# Shaping a nanobody against a Brachyspira protein

Our target is a reverse transcriptase domain-containing protein from Brachyspira.

Here is its sequence, which may be just one domain: MPDPLEDEGIEREVEKILLLGNDDENSLNMLDNLRRAILDLNLDLSIKYTDSKGTMSYYGVMTLPALIVNDELISYGEVLDREKIVNILKEKL

The site centres on a helix where leucines lie among charged side chains, with an acidic loop and a short strand nearby.

We start from this nanobody: QVQLQESGGGLVQAGGSLRLSCAVSGSTSRIFFFDWYRQAPGKQRELVASLTIFGKKNYADSVKGRFTITRDNAKNTVYLQMNSLKPEDTAVYYCHAWRYTRGSGTIDTHYWGQGTQVTVSS

Co-folded model of the target and the binder:
């Protein structure tokens, strides 16, 4: 029986990008920069986007936004520009 | 699942105008970013315009002042008004959307349309 999330499940099995963020301007700017970087690199990846306190606690994050790539905390409490994110993704993916 | 279908492309003389439409269907209760991208033959795909849920619009420098992105929520349609078209604007134009839902365990996904050809002759 196919999983109702089969397409997302395939992406989640290779899912490598978590952005901790909420609806504030800094979080949404970071999300925008991250999605553009993914597209610049022609990557077929989804972004997990959440402000869950449990997830923040798991990664030891107190300040949004925060970028996690391959389960490694990359940054927190700042908005990375698009070019910096491109370089990070090239190195970590 | 969200589907995007572009229309409104075609052949136009330089200096002319076209309006591209992107019809959005499926489960669309939260779509936060809409983009128009374009790709000319032999070139990398480039961002042309973007629109956030808060109404912030961003444009590539090459189209600023000539192109306008808008959304009609009642019709679930995003538009790209292209004025003062130049031969350099010739490309396949793609509608793109990101959906996200804030919360624990939420997965954001993105969707592409099939593209519509715009050809601007001298």
């Amino acid at each position: 029986m196919p999983d109702p999330l089969e397409d997302e499940g395939i992406e989640r099995e290779v899912e490598k990008i978590l952005l901790l963020g909420n609806d504030d301007e800094n979080s949404l700017n970071m999300l925008d920069n991250l999605r553009r970087a993914i597209l610049d690199l022609n990557l077929d990846l989804s972004i997990k986007y959440t402000d869950s306190k449990g997830t923040m606690s798991y990664y030891g994050v107190m300040t949004l936004p925060a970028l996690i790539v391959n389960d490694e905390l990359i940054s927190y409490g700042e908005v990375l520009d698009r070019e910096k994110i491109v370089n990070i993704l090239k190195e970590k993916l | 699942q969200v589907q995007l279908q572009e229309s409104g492309g075609g052949l136009v003389q330089a200096g002319g105008s076209l309006r591209l439409s992107c019809a959005v269907s499926g489960s669309t209760s939260r779509i936060f970013f809409f983009d128009w991208y374009r790709q000319a033959p032999g070139k990398q795909r480039e961002l042309v315009a973007s629109l956030t849920i808060f109404g912030k619009k961003n444009y590539a420098d090459s189209v600023k002042g000539r192109f306008t992105i808008t959304r009609d929520n009642a019709k679930n349609t995003v538009y790209l008004q292209m004025n003062s078209l130049k031969p350099e604007d010739t490309a396949v134009y793609y509608c793109h959307a990101w959906r996200y839902t804030r919360g624990s365990g939420t997965i954001d996904t993105h969707y592409w349309g099939q593209g519509t050809q715009v050809t601007v002759s001298s």

Numbering runs sequentially along each chain, with no antibody scheme. All structures and binding effects here are predictions, so they may be mistaken. Each mutant makes one or two swaps in the binder and is compared with the reference, our best design so far.

## 1. K56->N

We begin in CDR2 with K56->N, and predicted binding is stronger. The starting design has no reliable placement on the target, whereas this mutant settles with N56 hydrogen bonding to target E25 and N29. A short, neutral amide may fit against the helix more easily than a long lysine. This becomes the reference.

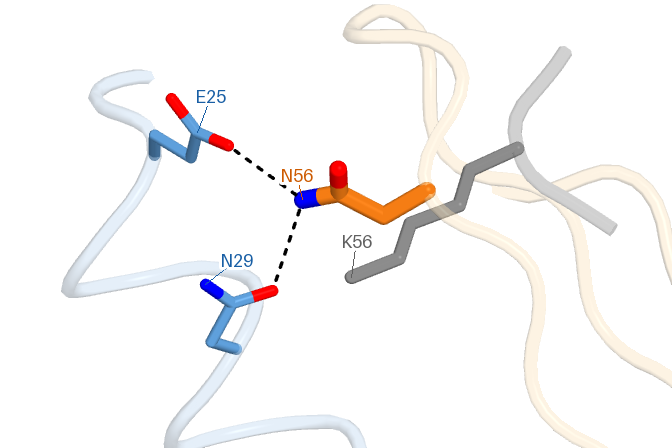
K56->N beside target E25 and N29, with the old side chain gray, the new one orange and target residues blue. Each close-up shows one of several predicted models, with close polar atoms joined by dashes; the text goes by what most predictions agree on, which may be fewer bonds.

## 2. I107->P

In CDR3, I107->P scores above the reference. Neither residue keeps a steady hold on the target, but hydrogen bonds appear elsewhere, from binder Q44 to target N42 and from binder Y100 to the backbone of target D51. Proline restricts the backbone, so it may act indirectly by shaping the loop. We keep it.

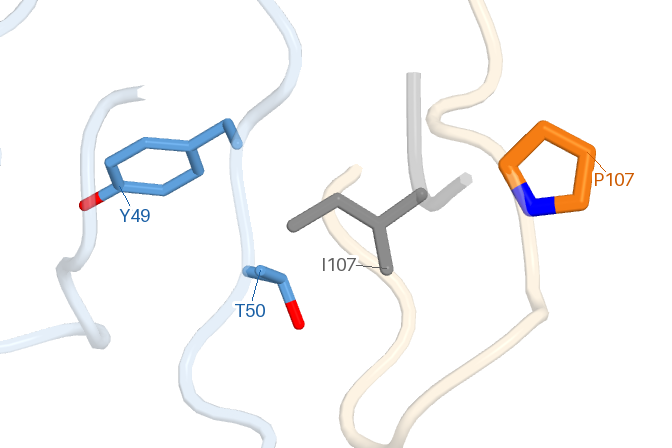
I107->P, with target Y49 and T50.

## 3. F54->N and W98->Y

Together, F54->N in CDR2 and W98->Y in CDR3 are expected to hurt. In the reference, F54 rests against target D23, D24, E25 and L28, and W98 against target L31 and R35. The mutant sits differently, with N54 against target N29 and Y98 hydrogen bonding to target D32, R35 and R36. The new bonds apparently cannot replace the old aromatic packing, though we cannot divide the blame here. We keep neither swap.

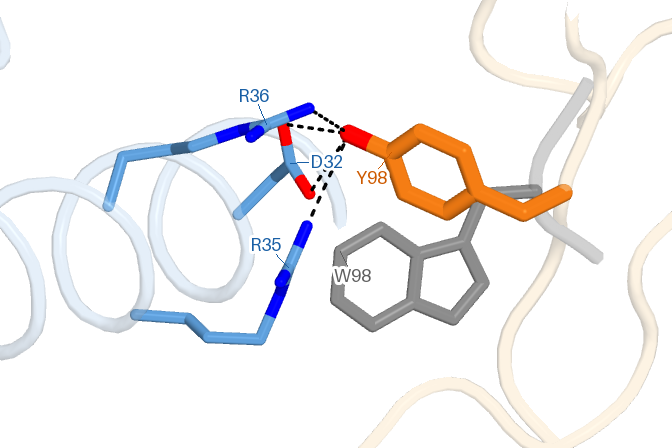
W98->Y near target D32, R35 and R36, with the old binder laid onto the new pose.

## 4. F33->I

With F33->I in CDR1, predicted binding is far weaker. The phenylalanine lies across target L28, L31, D32 and R35, and with isoleucine the binder can no longer be placed reliably. This reference seems to depend on the broad ring to seat it on the helix, so F33 stays.

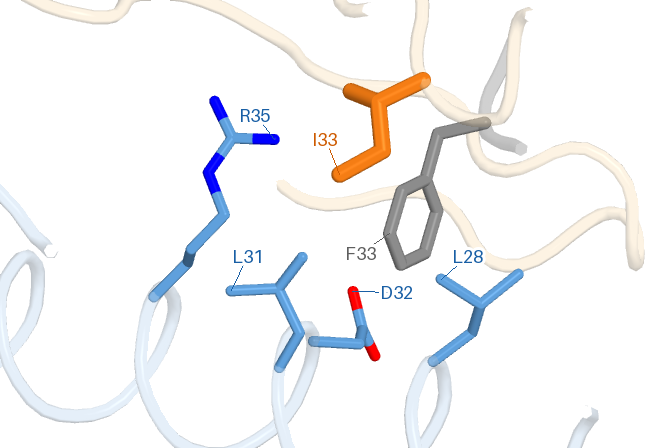
F33->I beside target L28, L31, D32 and R35.

## 5. S104->T

The CDR3 swap S104->T scores about level with the reference. Neither side chain engages the target consistently, which may be why an extra methyl group matters so little. Binder Q44 loses its hydrogen bond to target N42 at no evident cost. We stay with serine.

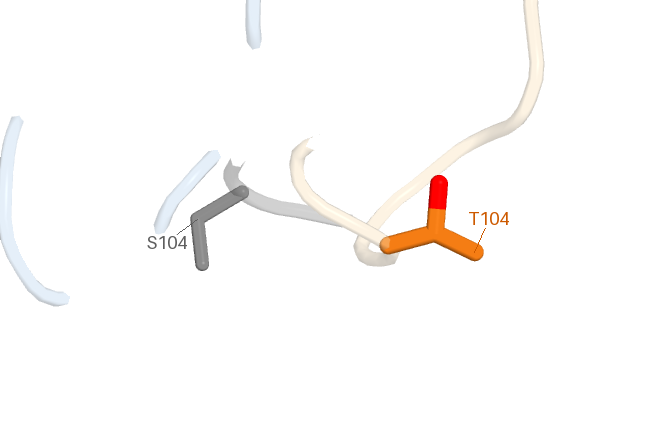
S104->T, with the old binder laid onto the new pose and no target residue near enough to draw.

## 6. F54->I

Back in CDR2, F54->I scores far below the reference. The ring covers target D23, D24, E25 and L28, while the isoleucine mutant finds no convincing pose. Both residues are hydrophobic, so the size and flat shape of phenylalanine probably matter. We retain F54.

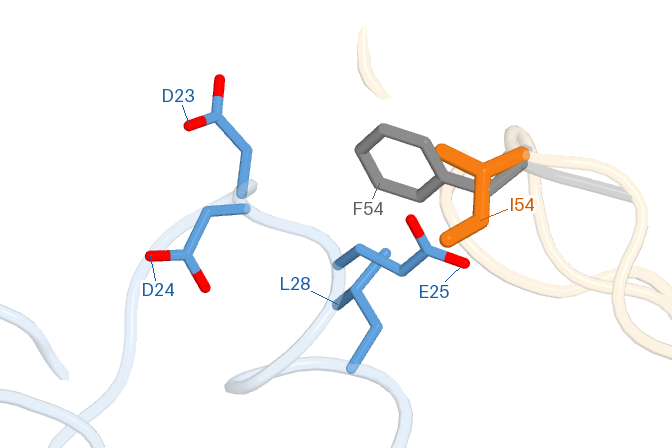
F54->I near target D23, D24, E25 and L28, with the mutant laid onto the earlier design's pose.

## 7. N56->L

N56->L is expected to hurt badly. The hydrogen bond to target E25 gives way to packing against target N29. Meanwhile, binder F32 picks up target L31, and binder F33 loses target L28. Leucine is close to asparagine in size, which suggests that its greasy surface suits this polar spot poorly. The reference stands.

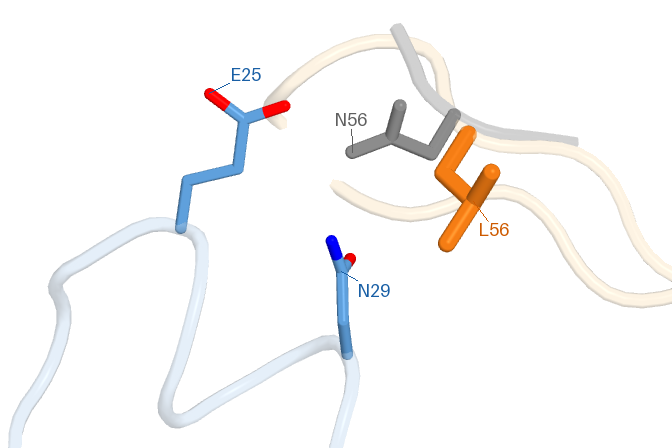
N56->L beside target E25 and N29.

## 8. N58->R

Further along CDR2, N58->R weakens predicted binding. Asparagine hydrogen bonds to target D32 and has a backbone hydrogen bond with target R36. Arginine makes a salt bridge to target D32 and a hydrogen bond to target N33, but brings its positive charge close to target R36. Repulsion or bulk may outweigh the gains, and we keep N58.

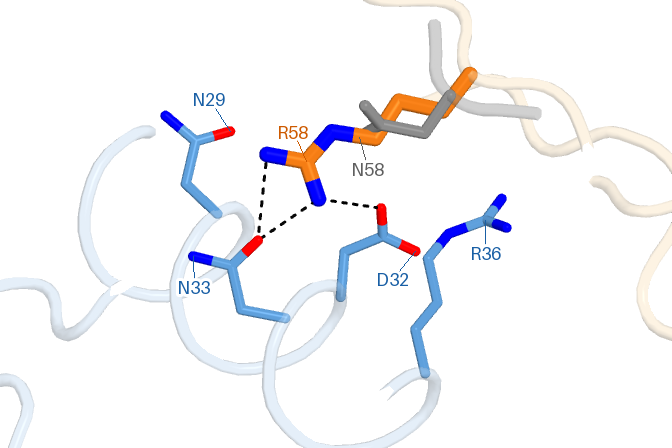
N58->R among target N29, D32, N33 and R36.

## 9. F33->H

The mutant F33->H falls far below the reference. Where phenylalanine spans target L28, L31, D32 and R35, histidine leaves us without a trustworthy pose. A ring alone seems insufficient, perhaps because this smaller, more polar one is a poor partner for the leucines. We discard it.

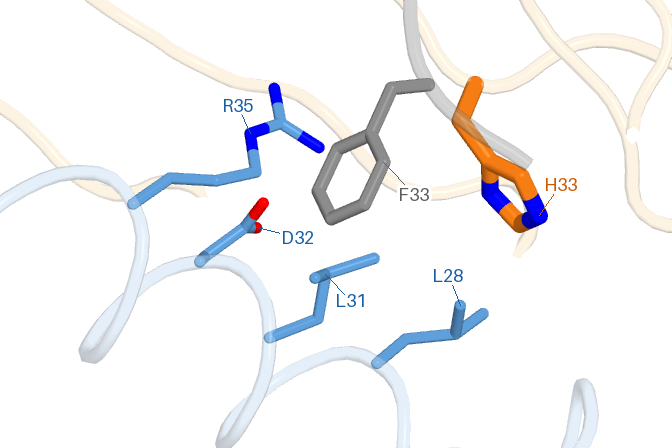
F33->H with target L28, L31, D32 and R35.

## 10. N56->T

With N56->T, predicted binding is essentially unchanged. Threonine only grazes target E25 and N29, so asparagine's hydrogen bond to E25 looks dispensable. Taken with lysine and leucine, this suggests that being small and polar matters more than that particular bond. N56 remains in the reference.

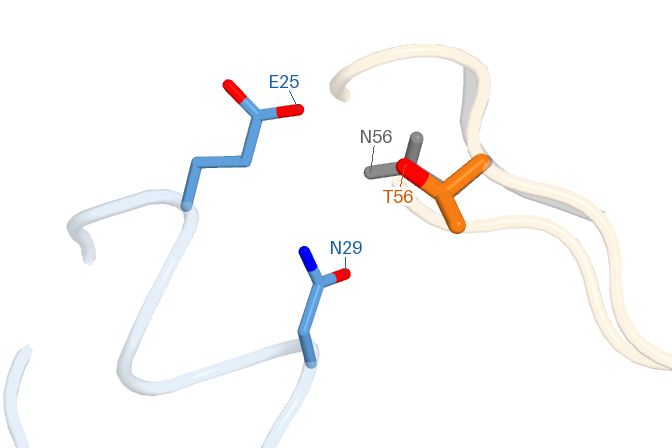
N56->T beside target E25 and N29.

## 11. R102->P

In CDR3, R102->P is expected to help. Arginine forms salt bridges with target D23 and D51, while proline simply rests against D23. Binder R30 now pairs with target D23, binder Q44 settles against target N42, and binder L47 gains a backbone hydrogen bond with target R36. The salt bridge from binder D61 to target R82 disappears.

Proline may steady the loop while another arginine takes over the charge pairing. We carry this swap forward.

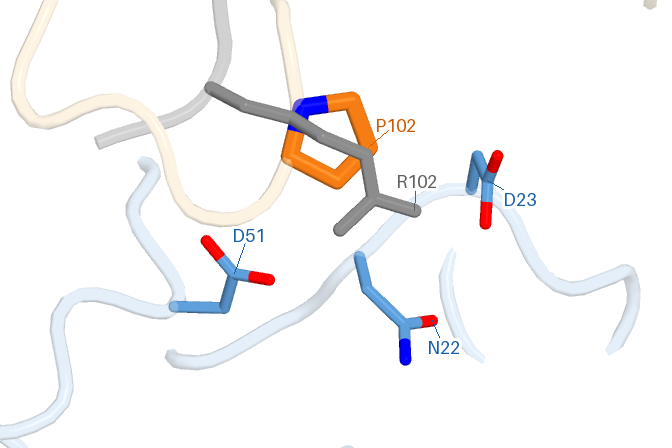
R102->P near target N22, D23 and D51.

## 12. F32->L and T52->N

Pairing F32->L in CDR1 with T52->N in CDR2 makes predicted binding stronger. Leucine keeps the ring's contacts with target D23 and L28 but gives up target Y49. Where T52 leans on target L28, N52 only brushes L28 and N29. These lighter contacts do not explain the gain, and we cannot credit either swap alone. Both enter the reference.

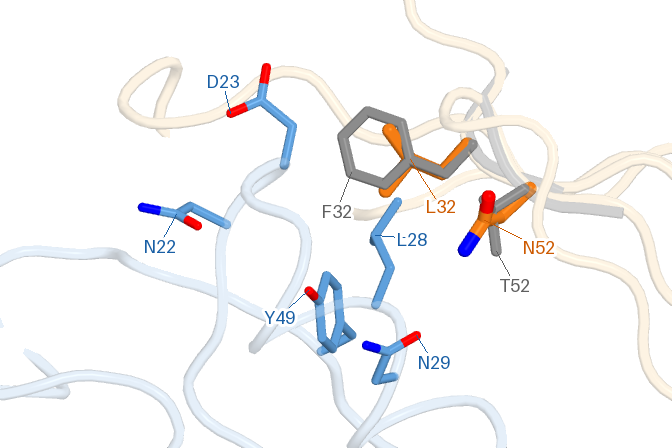
F32->L and T52->N, with target N22, D23, L28, N29 and Y49.

## 13. F33->I

We return to F33->I, and it now scores about the same as the reference. Of the ring's partners, target L28, L31, D32 and R35, isoleucine retains only R35. Around target R36, binder N58 gains contacts while binder L47 and S50 lose them.

Recall how costly this swap is in mutant 4. The swaps adopted since then may let the rest of the interface hold the pose. Still, there is no gain, so F33 stays.

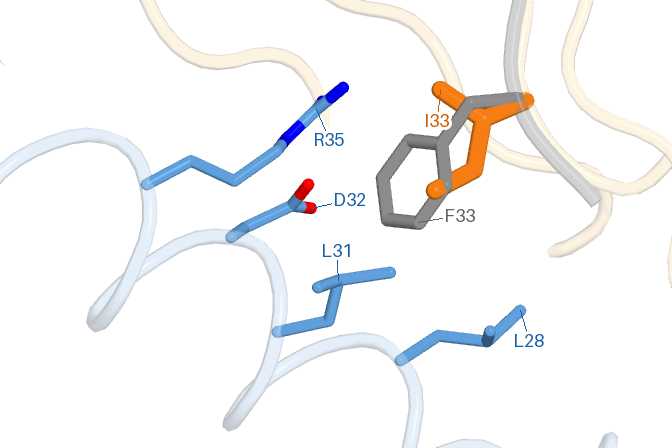
F33->I alongside target L28, L31, D32 and R35.

## 14. W98->L

Predicted binding is weaker with W98->L. Tryptophan reaches both target L31 on the helix and Y49 on the strand, whereas leucine scarcely reaches L31. Other CDR3 contacts shift, with binder Y100 losing its packing against target T50 and binder P102 leaving target N22 and D23. The large ring may brace the loop, and we retain it.

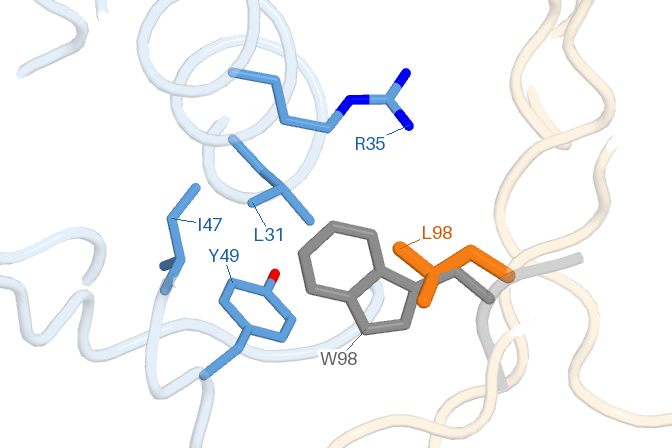
W98->L among target L31, R35, I47 and Y49.

## 15. L32->R and F54->L

The combination of L32->R and F54->L scores far below the reference. Binder R32 gains a salt bridge to target D23 but loses target L28. Binder L54 keeps target E25 and L28 but loses D24. Binder I53 also comes away from target L28, so thinner packing around that leucine is a plausible cause. Either swap could be responsible, and neither is kept.

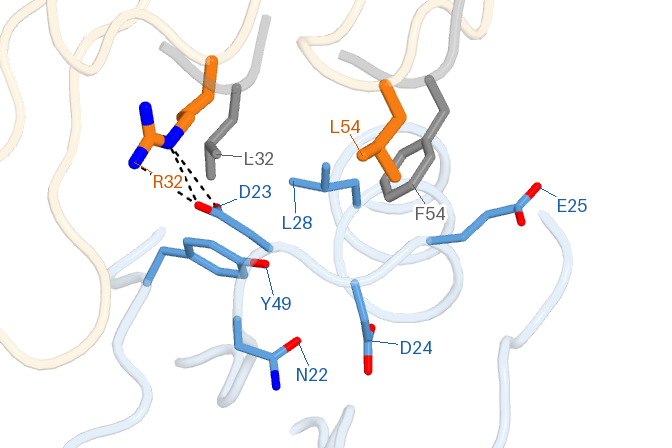
L32->R and F54->L, with target N22, D23, D24, E25, L28 and Y49.

## 16. N56->R

N56->R is expected to hurt. Arginine trades the hydrogen bond to target E25 for bonds to target N29 and N33 and a salt bridge with target D32. It also approaches the like charge of target R36, while binder L47 loses its packing against target R36 and L39. As with the original lysine, a long positive side chain seems awkward here. We keep asparagine.

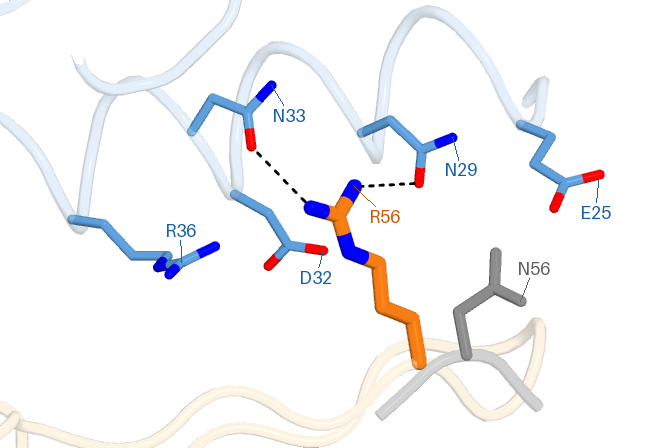
N56->R near target E25, N29, D32, N33 and R36.

## 17. Y59->W

For Y59->W in CDR2, predicted binding is much weaker. Either ring only skims target R36, so the local contacts do not explain it. Elsewhere, binder D61 gains a salt bridge to target R36, while binder L47 loses packing against target R35 and R36. The larger ring may disturb how the framework sits. Tyrosine stays.

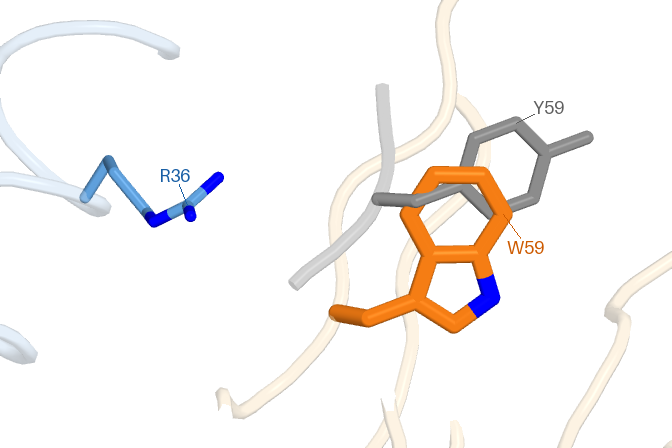
Y59->W beside target R36.

## 18. N58->E

N58->E lands far below the reference. Glutamate forms a salt bridge with target R36 but gives up the hydrogen bond to target D32, and binder L47 again loses packing against target R36 and L39. Both charges have now fared poorly at binder position 58. A short, neutral amide probably fits better beside the target's oppositely charged D32 and R36, and we leave it in place.

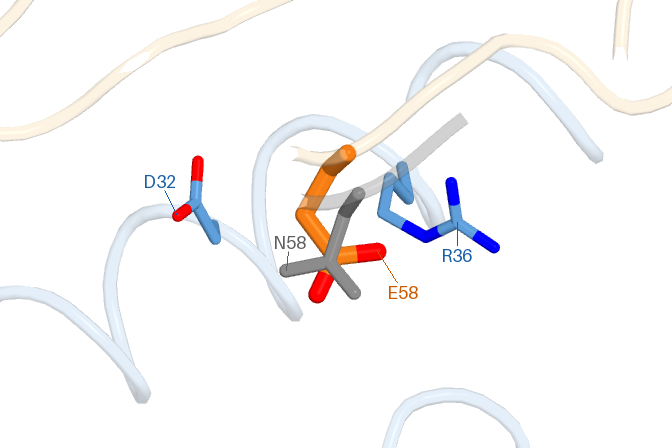
N58->E with target D32 and R36.

## 19. F54->V

F54->V is expected to hurt severely. Phenylalanine covers target D24, E25 and L28, while valine makes only glancing contact with L28. Binder F33 also loses target L28, and binder S50 loses its hydrogen bond to target D32. As with isoleucine, a branched side chain seems unable to stand in for the ring. The reference is unchanged.

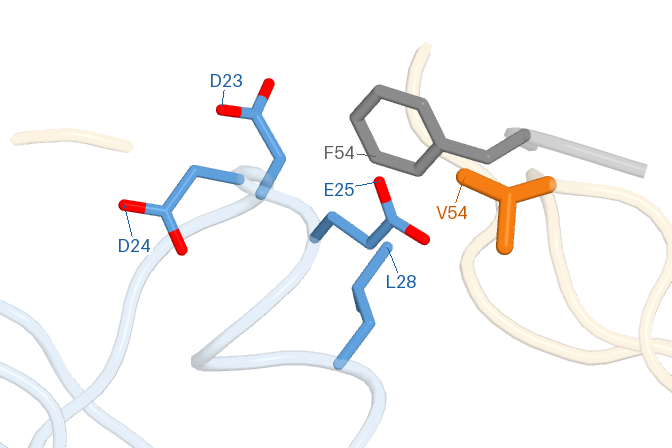
F54->V near target D23, D24, E25 and L28.

## What this target wants

The best design overall is mutant 12, carrying F32->L, T52->N, K56->N, R102->P and I107->P. It scores far above the start, and its interface is predicted with confidence.

Here is its sequence: QVQLQESGGGLVQAGGSLRLSCAVSGSTSRILFFDWYRQAPGKQRELVASLNIFGNKNYADSVKGRFTITRDNAKNTVYLQMNSLKPEDTAVYYCHAWRYTPGSGTPDTHYWGQGTQVTVSS

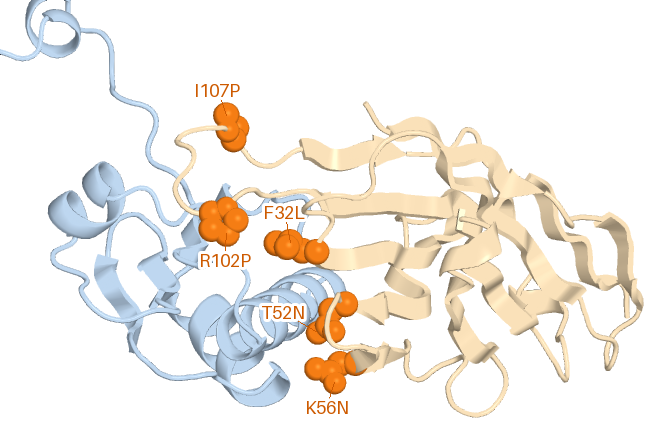
The whole final complex, with the target pale blue, the binder pale orange and side chains that differ from the start as orange spheres.

The predictions favor broad hydrophobic cover over target L28 and L31. Binder F54 is the clearest case, since every mutant replacing it scores lower. Binder W98 links the target's helix and strand, and binder F33 lies across the helix, although isoleucine is tolerated there in the later design.

Around that core, the models prefer small, neutral, polar side chains: asparagine or threonine at binder position 56, and asparagine at 58, which joins binder S50 in engaging target D32 and R36. In CDR3 they favor prolines at 102 and 107, with binder Y100 lying along target Y49, T50 and D51. Salt bridges run from binder R30 to target D23 and from binder D35 to target R35, while binder L47 rests on target R35, R36 and L39.

On the binder, the predictions argue against shrinking F54 or W98, putting histidine at 33, enlarging Y59, placing a greasy or long positive side chain at 56, or adding either charge at 58. They also favor preserving the existing packing over adding a salt bridge, since several mutants gain one and still show weaker predicted binding.